Interviewer: The target is ATP synthase subunit delta from Staphylococcus saprophyticus subsp. saprophyticus.

Target sequence: MANIAKKYAKALFDTAKDADILDDMYDEFSTINEAVQSENKKLQALDADPQKDVEQRRRFVSIVFGQTNQYLQNMLTILASNRHLGHIHEIYIAFETLYNEEHNQDYAVIESVYQLSEEELSSIEEIIKARTKLSKIMITNKINPELIGGIRVKVGTKVMDASIKNDLAQLERQFIRVK

Starting nanobody, numbered sequentially along its chain: EVQLVESGGGLVQPGGSLRLSCAASGRTFGLVPMAWYRQAPGKGRELVAGISVLLDAEYADSVKGRFTISRDNAKNTLYLQMNSLRPEDTAVYYCAARRIGRRTYGFRNPGDMDYWGQGTLVTVSS

The predicted pose of the binder on its target:
């Protein structure tokens, strides 16, 4: 399996780190990903269009993304040349993984029957940090009416193991008793 | 946050031309879908033309072939070139933009736009 997206992401990540612009690169790339993610089919159509030569595809990148940093523009220009603009989202996801690893951070999805308060979410965040040793967690609360009560936590791609389930269940009971 | 300021409106004779401009501000202005809407007296706001981040243009049937939407991301400016103007084109013209990441296709519904300018009046009269 060719993993072109991981290769591009690693090259961009290493270049940004060496140039001491890693945070700026992350901000710019995340903005590009948000802006084009819903239009990925149009990017794929541009890649596939036999009426667009390489210079027309490169000019498209210059016009649309011309205000981004030079390393990101260089990568996007190479993607255009290779008819790979449709891979921008995949490359961003791979880059974000490297960025999160570098910053000892990850995403967490907390499923509950009801919307949790900021105070409740903060308490859960502290438990997750203690168990995962992550320094930062980006939390999303998702309502799941099919839960039989309690809280389900997924950090990154992993559902929390049995050792943390008891801590979460105990915390949930304390929420009820306190308020 | 995006601030939008329209200009270029005025009085023009039928068959004439005008070019509307919309100056956009904000650090992410070039990565948002933008459009022109218009509102004639006593009517609702209707699409004139929209342009995606990827430069795909959409036009109302009433203006196809006469109006051209474009954007210049280096100048943070959206344009509407209006040719062969008719009295029916008389309206206040509004520039609008969507926020980054909003998952909406097309420009037909003005309610899907997040930022609006104050408008510029175009009058087409003999």
């Amino acid at each position: 399996m060719a993993n072109i997206a991981k290769k591009y992401a690693k090259a961009l990540f290493d270049t940004a780190k060496d140039a001491d612009i890693l945070d700026d690169m992350y901000d710019e790339f995340s903005t590009i990903n948000e802006a084009v993610q819903s239009e990925n089919k149009k990017l794929q159509a541009l890649d596939a269009d036999p009426q667009k030569d390489v210079e027309q595809r490169r000019r498209f990148v210059s016009i649309v993304f011309g205000q981004t940093n030079q390393y990101l523009q260089n990568m996007l220009t190479i993607l255009a040349s290779n008819r790979h603009l449709g891979h921008i989202h995949e490359i961003y996801i791979a880059f974000e993984t490297l960025y999160n690893e570098e910053h000892n951070q990850d995403y967490a999805v907390i499923e509950s029957v009801y919307q949790l308060s900021e105070e409740e979410l903060s308490s859960i965040e502290e438990i997750i940090k203690a168990r995962t040793k992550l320094s930062k967690i980006m939390i999303t609360n998702k309502i799941n009416p099919e839960l039989i009560g309690g809280i389900r936590v997924k950090v990154g791609t992993k559902v929390m193991d049995a050792s943390i389930k008891n801590d979460l269940a105990q915390l949930e009971r304390q929420f009820i008793r306190v308020k | 946050e995006v601030q939008l300021v329209e200009s270029g409106g005025g009085l023009v004779q039928p068959g004439g031309s005008l070019r509307l401009s919309c100056a956009a501000s904000g650090r992410t202005f070039g990565l948002v879908p933008m459009a022109w809407y218009r509102q004639a007296p006593g009517k609702g706001r209707e699409l004139v033309a929209g342009i995606s981040v990827l430069l795909d243009a959409e036009y109302a049937d009433s203006v196809k072939g006469r109006f051209t939407i474009s954007r210049d991301n280096a100048k943070n400016t959206l344009y509407l070139q209006m040719n062969s103007l008719r009295p029916e084109d008389t309206a206040v013209y509004y520039c609008a933009a969507r926020r980054i990441g909003r998952r909406t296709y097309g420009f037909r519904n003005p309610g899907d736009m997040d930022y609006w300018g104050q408008g510029t009046l175009v009058t087409v009269s003999s």

All structures and effects on binding described here are predicted by a model, not measured in a laboratory.

What happens when the binder takes S52N, D56E and I100W together?

Designer: Predicted binding is greatly reduced, so the starting design remains the template. There, S52 in CDR2 grazes target E39, D56 forms a salt bridge with target K42, and I100 in CDR3 rests against target T31 and E34. The candidate cannot be placed reliably, and no single mutation can be blamed.

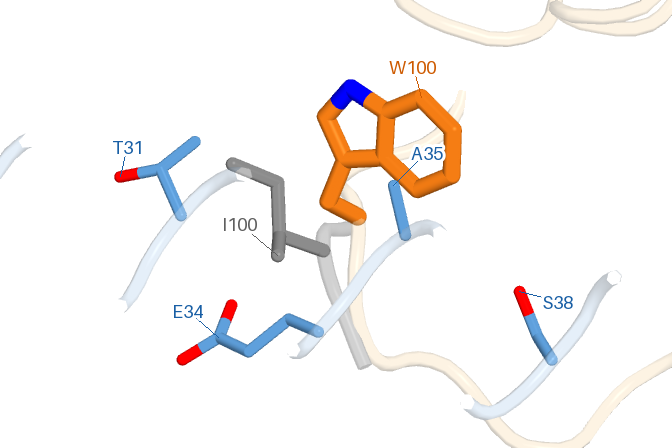
I100W near target T31, E34, A35 and S38, with the old side chain gray, the new one orange and target residues blue. These views use one predicted model apiece and draw its polar contacts as dashes; the discussion ignores those that don't recur across predictions.

Interviewer: What about L31T in CDR1?

Designer: It ranks far lower. The binder's leucine lies against target T31, I32 and F65, a largely hydrophobic patch. With threonine, the model finds no dependable binding position, perhaps because a shorter, more polar side chain covers that patch poorly.

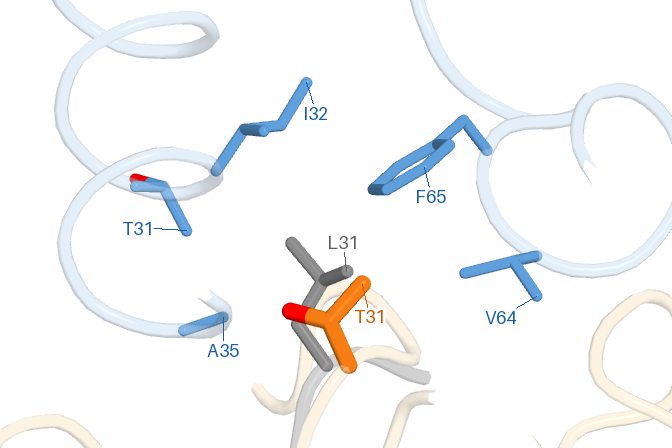
L31T laid onto the template's pose, near target T31, I32, A35 and F65.

Interviewer: And L31I?

Designer: Predicted binding is reduced. Leucine's fit against that patch gives way to an uncertain placement. Isoleucine is similarly hydrophobic but branches closer to the backbone, which suggests that shape matters too.

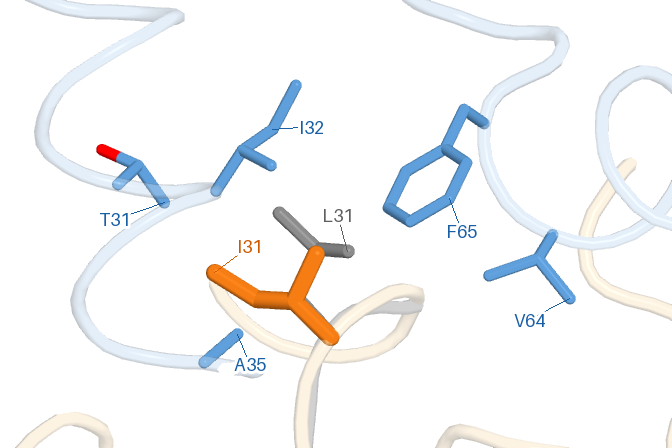
L31I laid onto the template's pose, near target T31, I32, A35 and F65.

Interviewer: How does D56S in CDR2 fare?

Designer: It ranks higher and becomes the template. Aspartate pairs with target K42 but also sits near the negatively charged target E39. Serine hydrogen-bonds to that lysine instead, and binder S52 gains a hydrogen bond to target E39. Relief from charge repulsion plausibly outweighs the lost salt bridge.

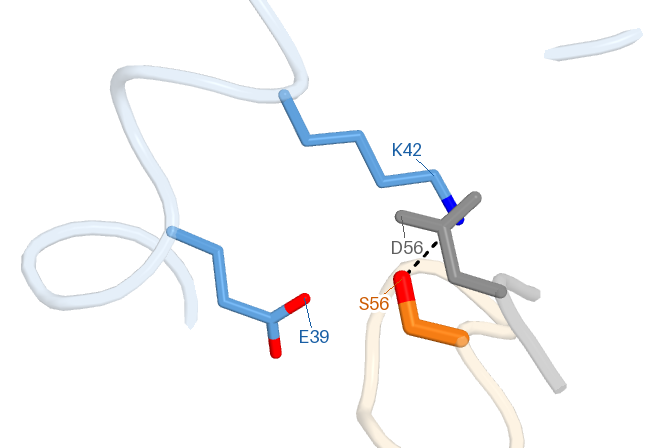
D56S beside target E39 and K42.

Interviewer: What does L31I do on this template?

Designer: It is again less likely to bind, by the model. Leucine here contacts target T31, A35 and F65, whereas isoleucine only brushes target V64 and Q67. Its branching seems to keep it from settling into the patch.

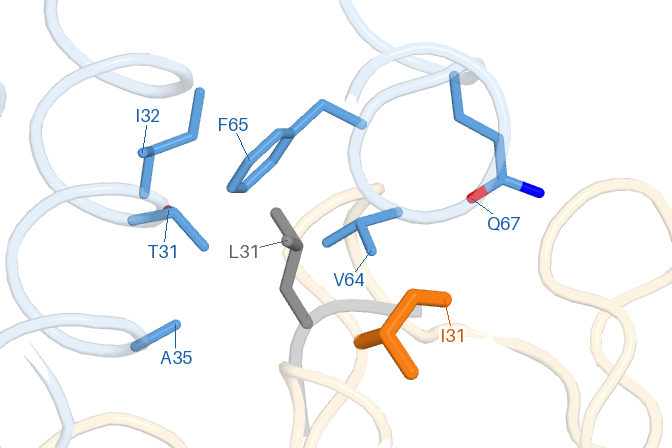
L31I with target T31, A35, V64, F65 and Q67.

Interviewer: And V53I in CDR2?

Designer: Predicted binding is sharply reduced. Valine only skims target A35, E39 and V64, while isoleucine presses against target T31, I32 and A35, and the binder shifts. Some new contacts form, but binder L31 loses target F65, binder L54 loses target F60, and binder I100 loses target E34. The extra bulk may push the loops out of register.

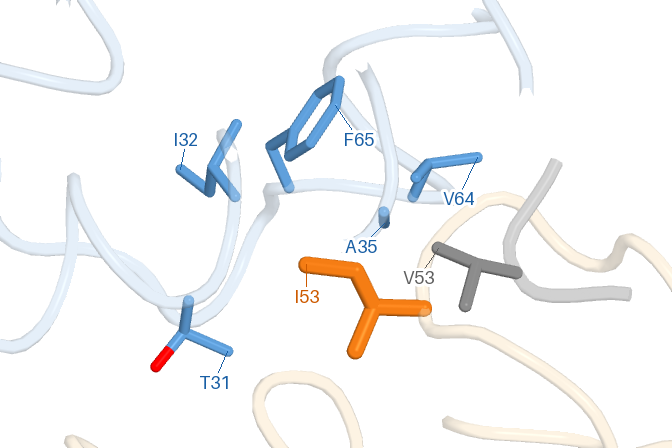
V53I with target T31, I32, A35, V64 and F65.

Interviewer: What follows from G101K in CDR3?

Designer: The candidate ranks lower. Glycine lightly touches target E34, and lysine, despite its complementary charge, finds no lasting partner. The binder shifts, with its S56 gaining a hydrogen bond to target E39. The loop may depend on glycine's small size or flexibility.

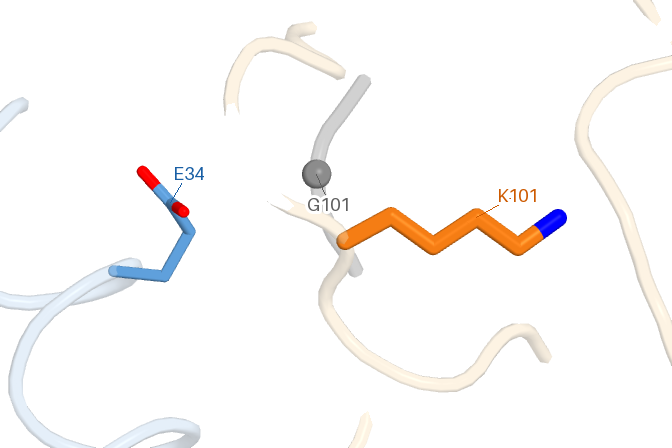
G101K near target E34.

Interviewer: How about L55F in CDR2?

Designer: Predicted binding is reduced. Leucine sits against target V64, but phenylalanine makes only glancing contact with target K42 and I63. The rigid ring apparently cannot reproduce that hydrophobic fit.

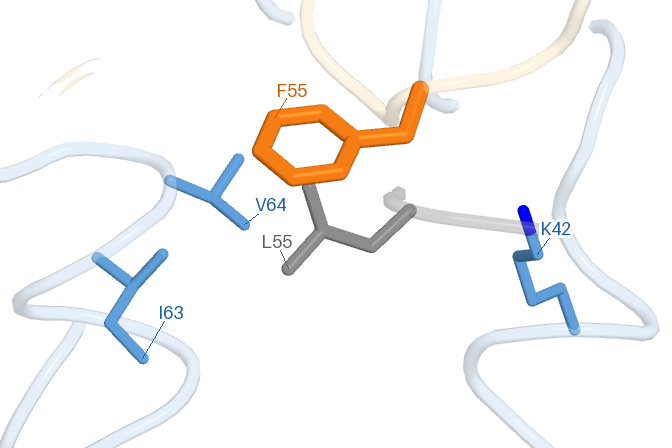
L55F with target K42, I63 and V64.

Interviewer: And next door, L54I?

Designer: It ranks lower. Leucine nestles among target E39, K42, L43 and F60, with a backbone hydrogen bond to K42. Isoleucine loses that bond and the contact with target L43, probably because its branching fits the site less closely.

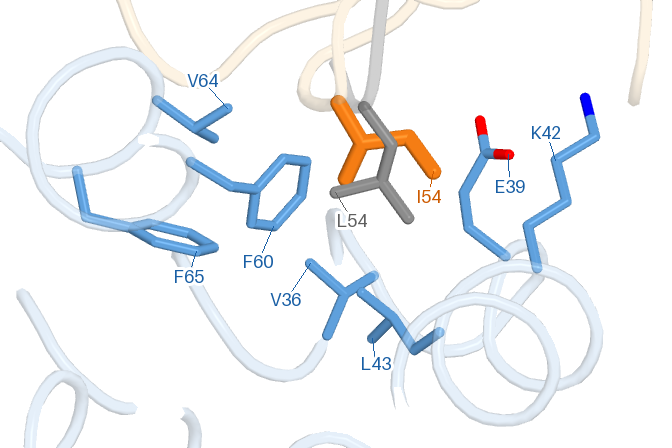
L54I among target E39, K42, L43 and F60.

Interviewer: What does L54F do?

Designer: The candidate is far less likely to bind, by the model. No reliable arrangement replaces leucine's contacts, so I can only infer that the ring suits the site around target L43 and F60 poorly.

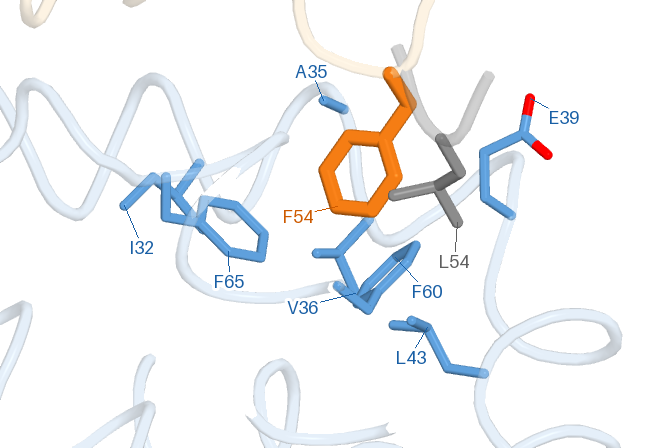
L54F with target V36, E39, L43 and F60.

Interviewer: Back in CDR1, what about L31F?

Designer: Predicted binding is essentially unchanged, and the template keeps leucine. Phenylalanine retains target T31 and A35 while trading target F65 for I32. This patch seems to accept a larger hydrophobic group without rewarding it.

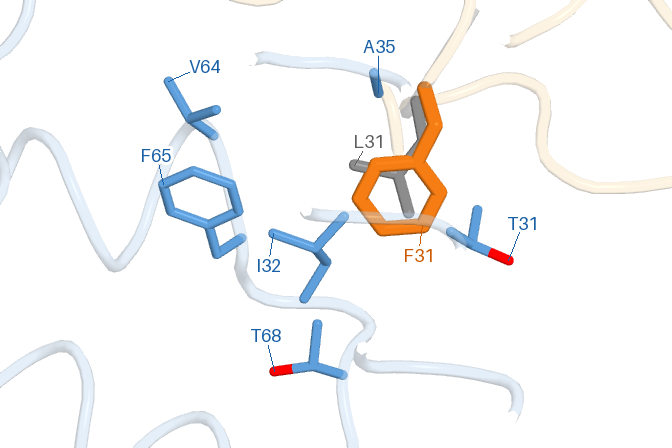
L31F with target T31, I32, A35 and F65.

Interviewer: How do L54I, S56D and G101H fare together?

Designer: They rank far lower. The template's L54 packing, its S56 hydrogen bond to target K42 and its light G101 contact with target E34 give way to an unresolved placement. Isoleucine at 54 and aspartate at 56 each rank lower in separate comparisons, but histidine's share is unknown.

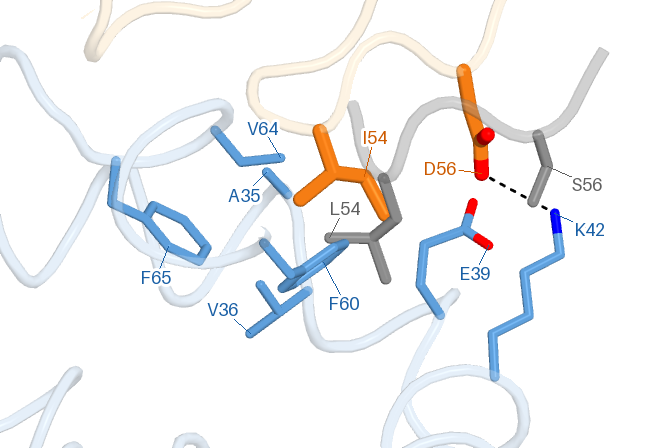
L54I and S56D near target E39, K42, F60 and V64.

Interviewer: And L31V?

Designer: Predicted binding is greatly reduced. Leucine spans target T31, A35 and F65, while valine keeps only A35. It appears too short to cover the patch, and it branches near the backbone, as threonine and isoleucine do.

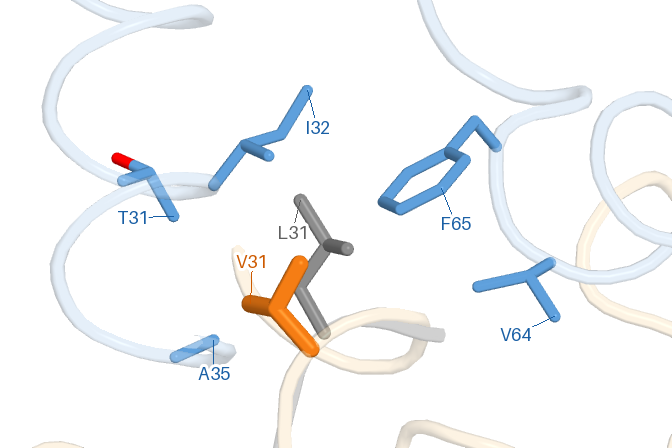
L31V with target T31, I32, A35 and F65.

Interviewer: What happens with Y105T in CDR3?

Designer: Predicted binding is improved, and the mutation joins the template. Tyrosine leans on target S38, which threonine hardly reaches. That lighter contact does not explain the gain, though it suggests the ring is dispensable.

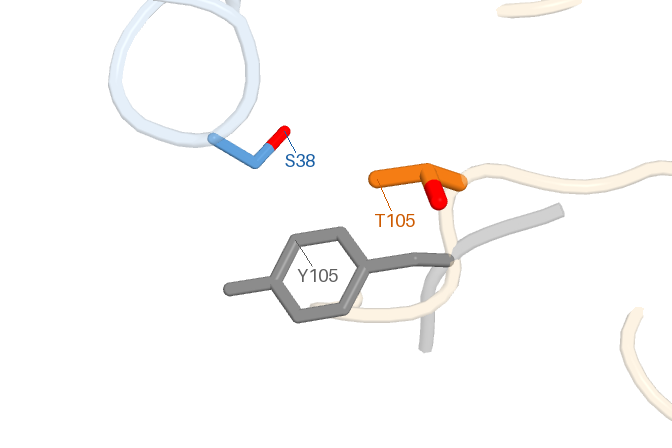
Y105T beside target S38.

Interviewer: And the adjacent G106S?

Designer: This ranks higher and is carried forward. Neither glycine nor serine holds a contact with the target. Serine might restrict CDR3 to a useful shape, but that is conjecture.

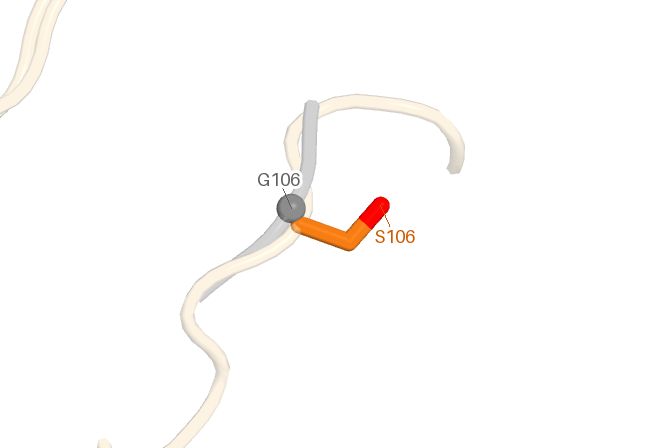
G106S, with no target residue close enough to draw.

Interviewer: What about R99A, also in CDR3?

Designer: It ranks about level, so the template stays. Neither side chain engages the target consistently. Binder L31 loses its contact with target F65, at no evident cost.

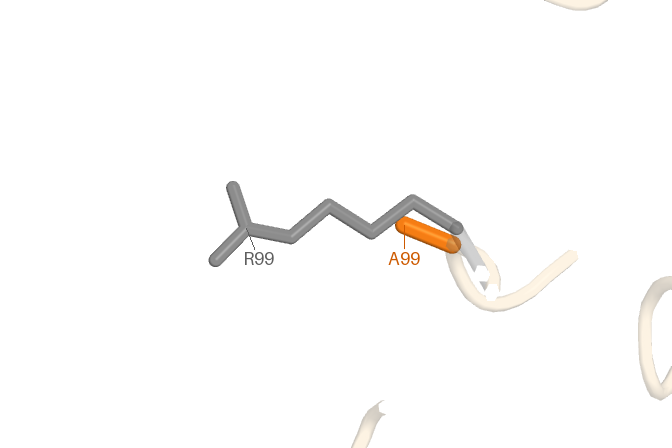
R99A, with no target residue close enough to draw.

Interviewer: And R99A combined with V32H and M34L in CDR1?

Designer: That candidate is more likely to bind, by the model, and becomes the template. None of these positions has a stable target contact before or after, although binder I100 gains contact with target T31. An indirect effect on loop shape is possible. R99A alone is neutral, but the contributions within this combination cannot be separated.

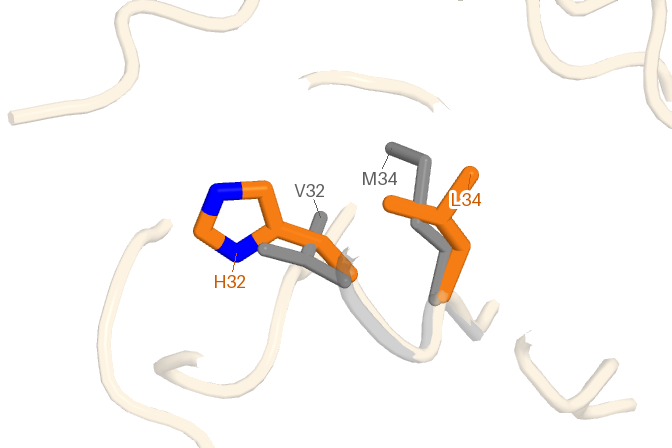
V32H and M34L, with no target residue close enough to draw.

Interviewer: How does L54F fare on this template?

Designer: It ranks far lower. Phenylalanine keeps leucine's neighbors and adds target V36 and V64, but loses the backbone hydrogen bond to target E39. Binder S52 also loses its bond to target E39, and binder L55 and N73 lose their contacts with target V64. New hydrogen bonds to target Q67 apparently do not compensate. The ring seems to gain contact by disturbing its surroundings.

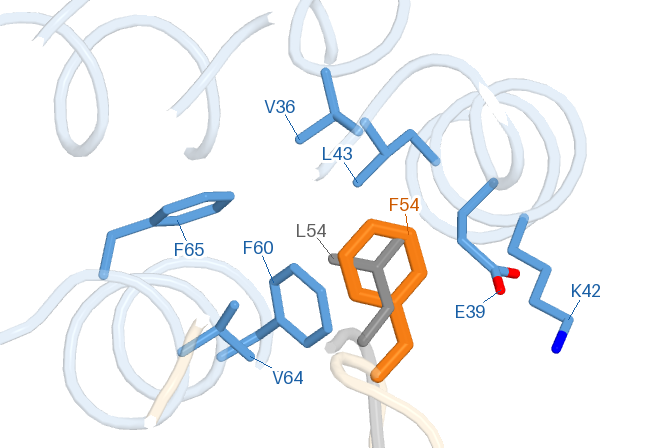
L54F among target V36, E39, K42, L43, F60 and V64.

Interviewer: Which design ranks highest overall?

Designer: The template carrying V32H, M34L, D56S, R99A, Y105T and G106S. It ranks far higher than the start, and its interface is confidently predicted.

Its sequence: EVQLVESGGGLVQPGGSLRLSCAASGRTFGLHPLAWYRQAPGKGRELVAGISVLLSAEYADSVKGRFTISRDNAKNTLYLQMNSLRPEDTAVYYCAARAIGRRTTSFRNPGDMDYWGQGTLVTVSS

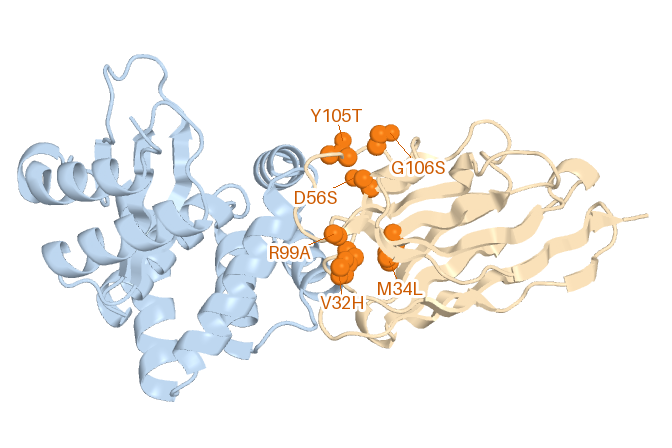
The whole complex, with the target pale blue, the binder pale orange and side chains that differ from the start as orange spheres.

Interviewer: What does this target want from a binder?

Designer: The predictions favor closely fitted hydrophobic side chains against its helices. Binder L31 covers target T31, I32, A35 and F65, and binder L54 sits among target E39, K42, L43 and F60. Binder L55 meets target V64, while binder I100 lies along target T31, E34 and A35.

Around these, the model favors neutral hydrogen-bonding groups: binder S52 to target E39, binder S56 to target K42, and the binder's framework N73 to the backbone of target I63 and V64. It also prefers threonine at binder position 105 and serine at 106, for reasons the contacts leave open.

On the binder, the predictions argue against side chains that branch near the backbone at 31 or 54, phenylalanine at 54 or 55, extra bulk at 53, negative charge at 56 and lysine at 101. Position 31 tolerates phenylalanine, but at 31, 54 and 55 nothing tried outranks leucine.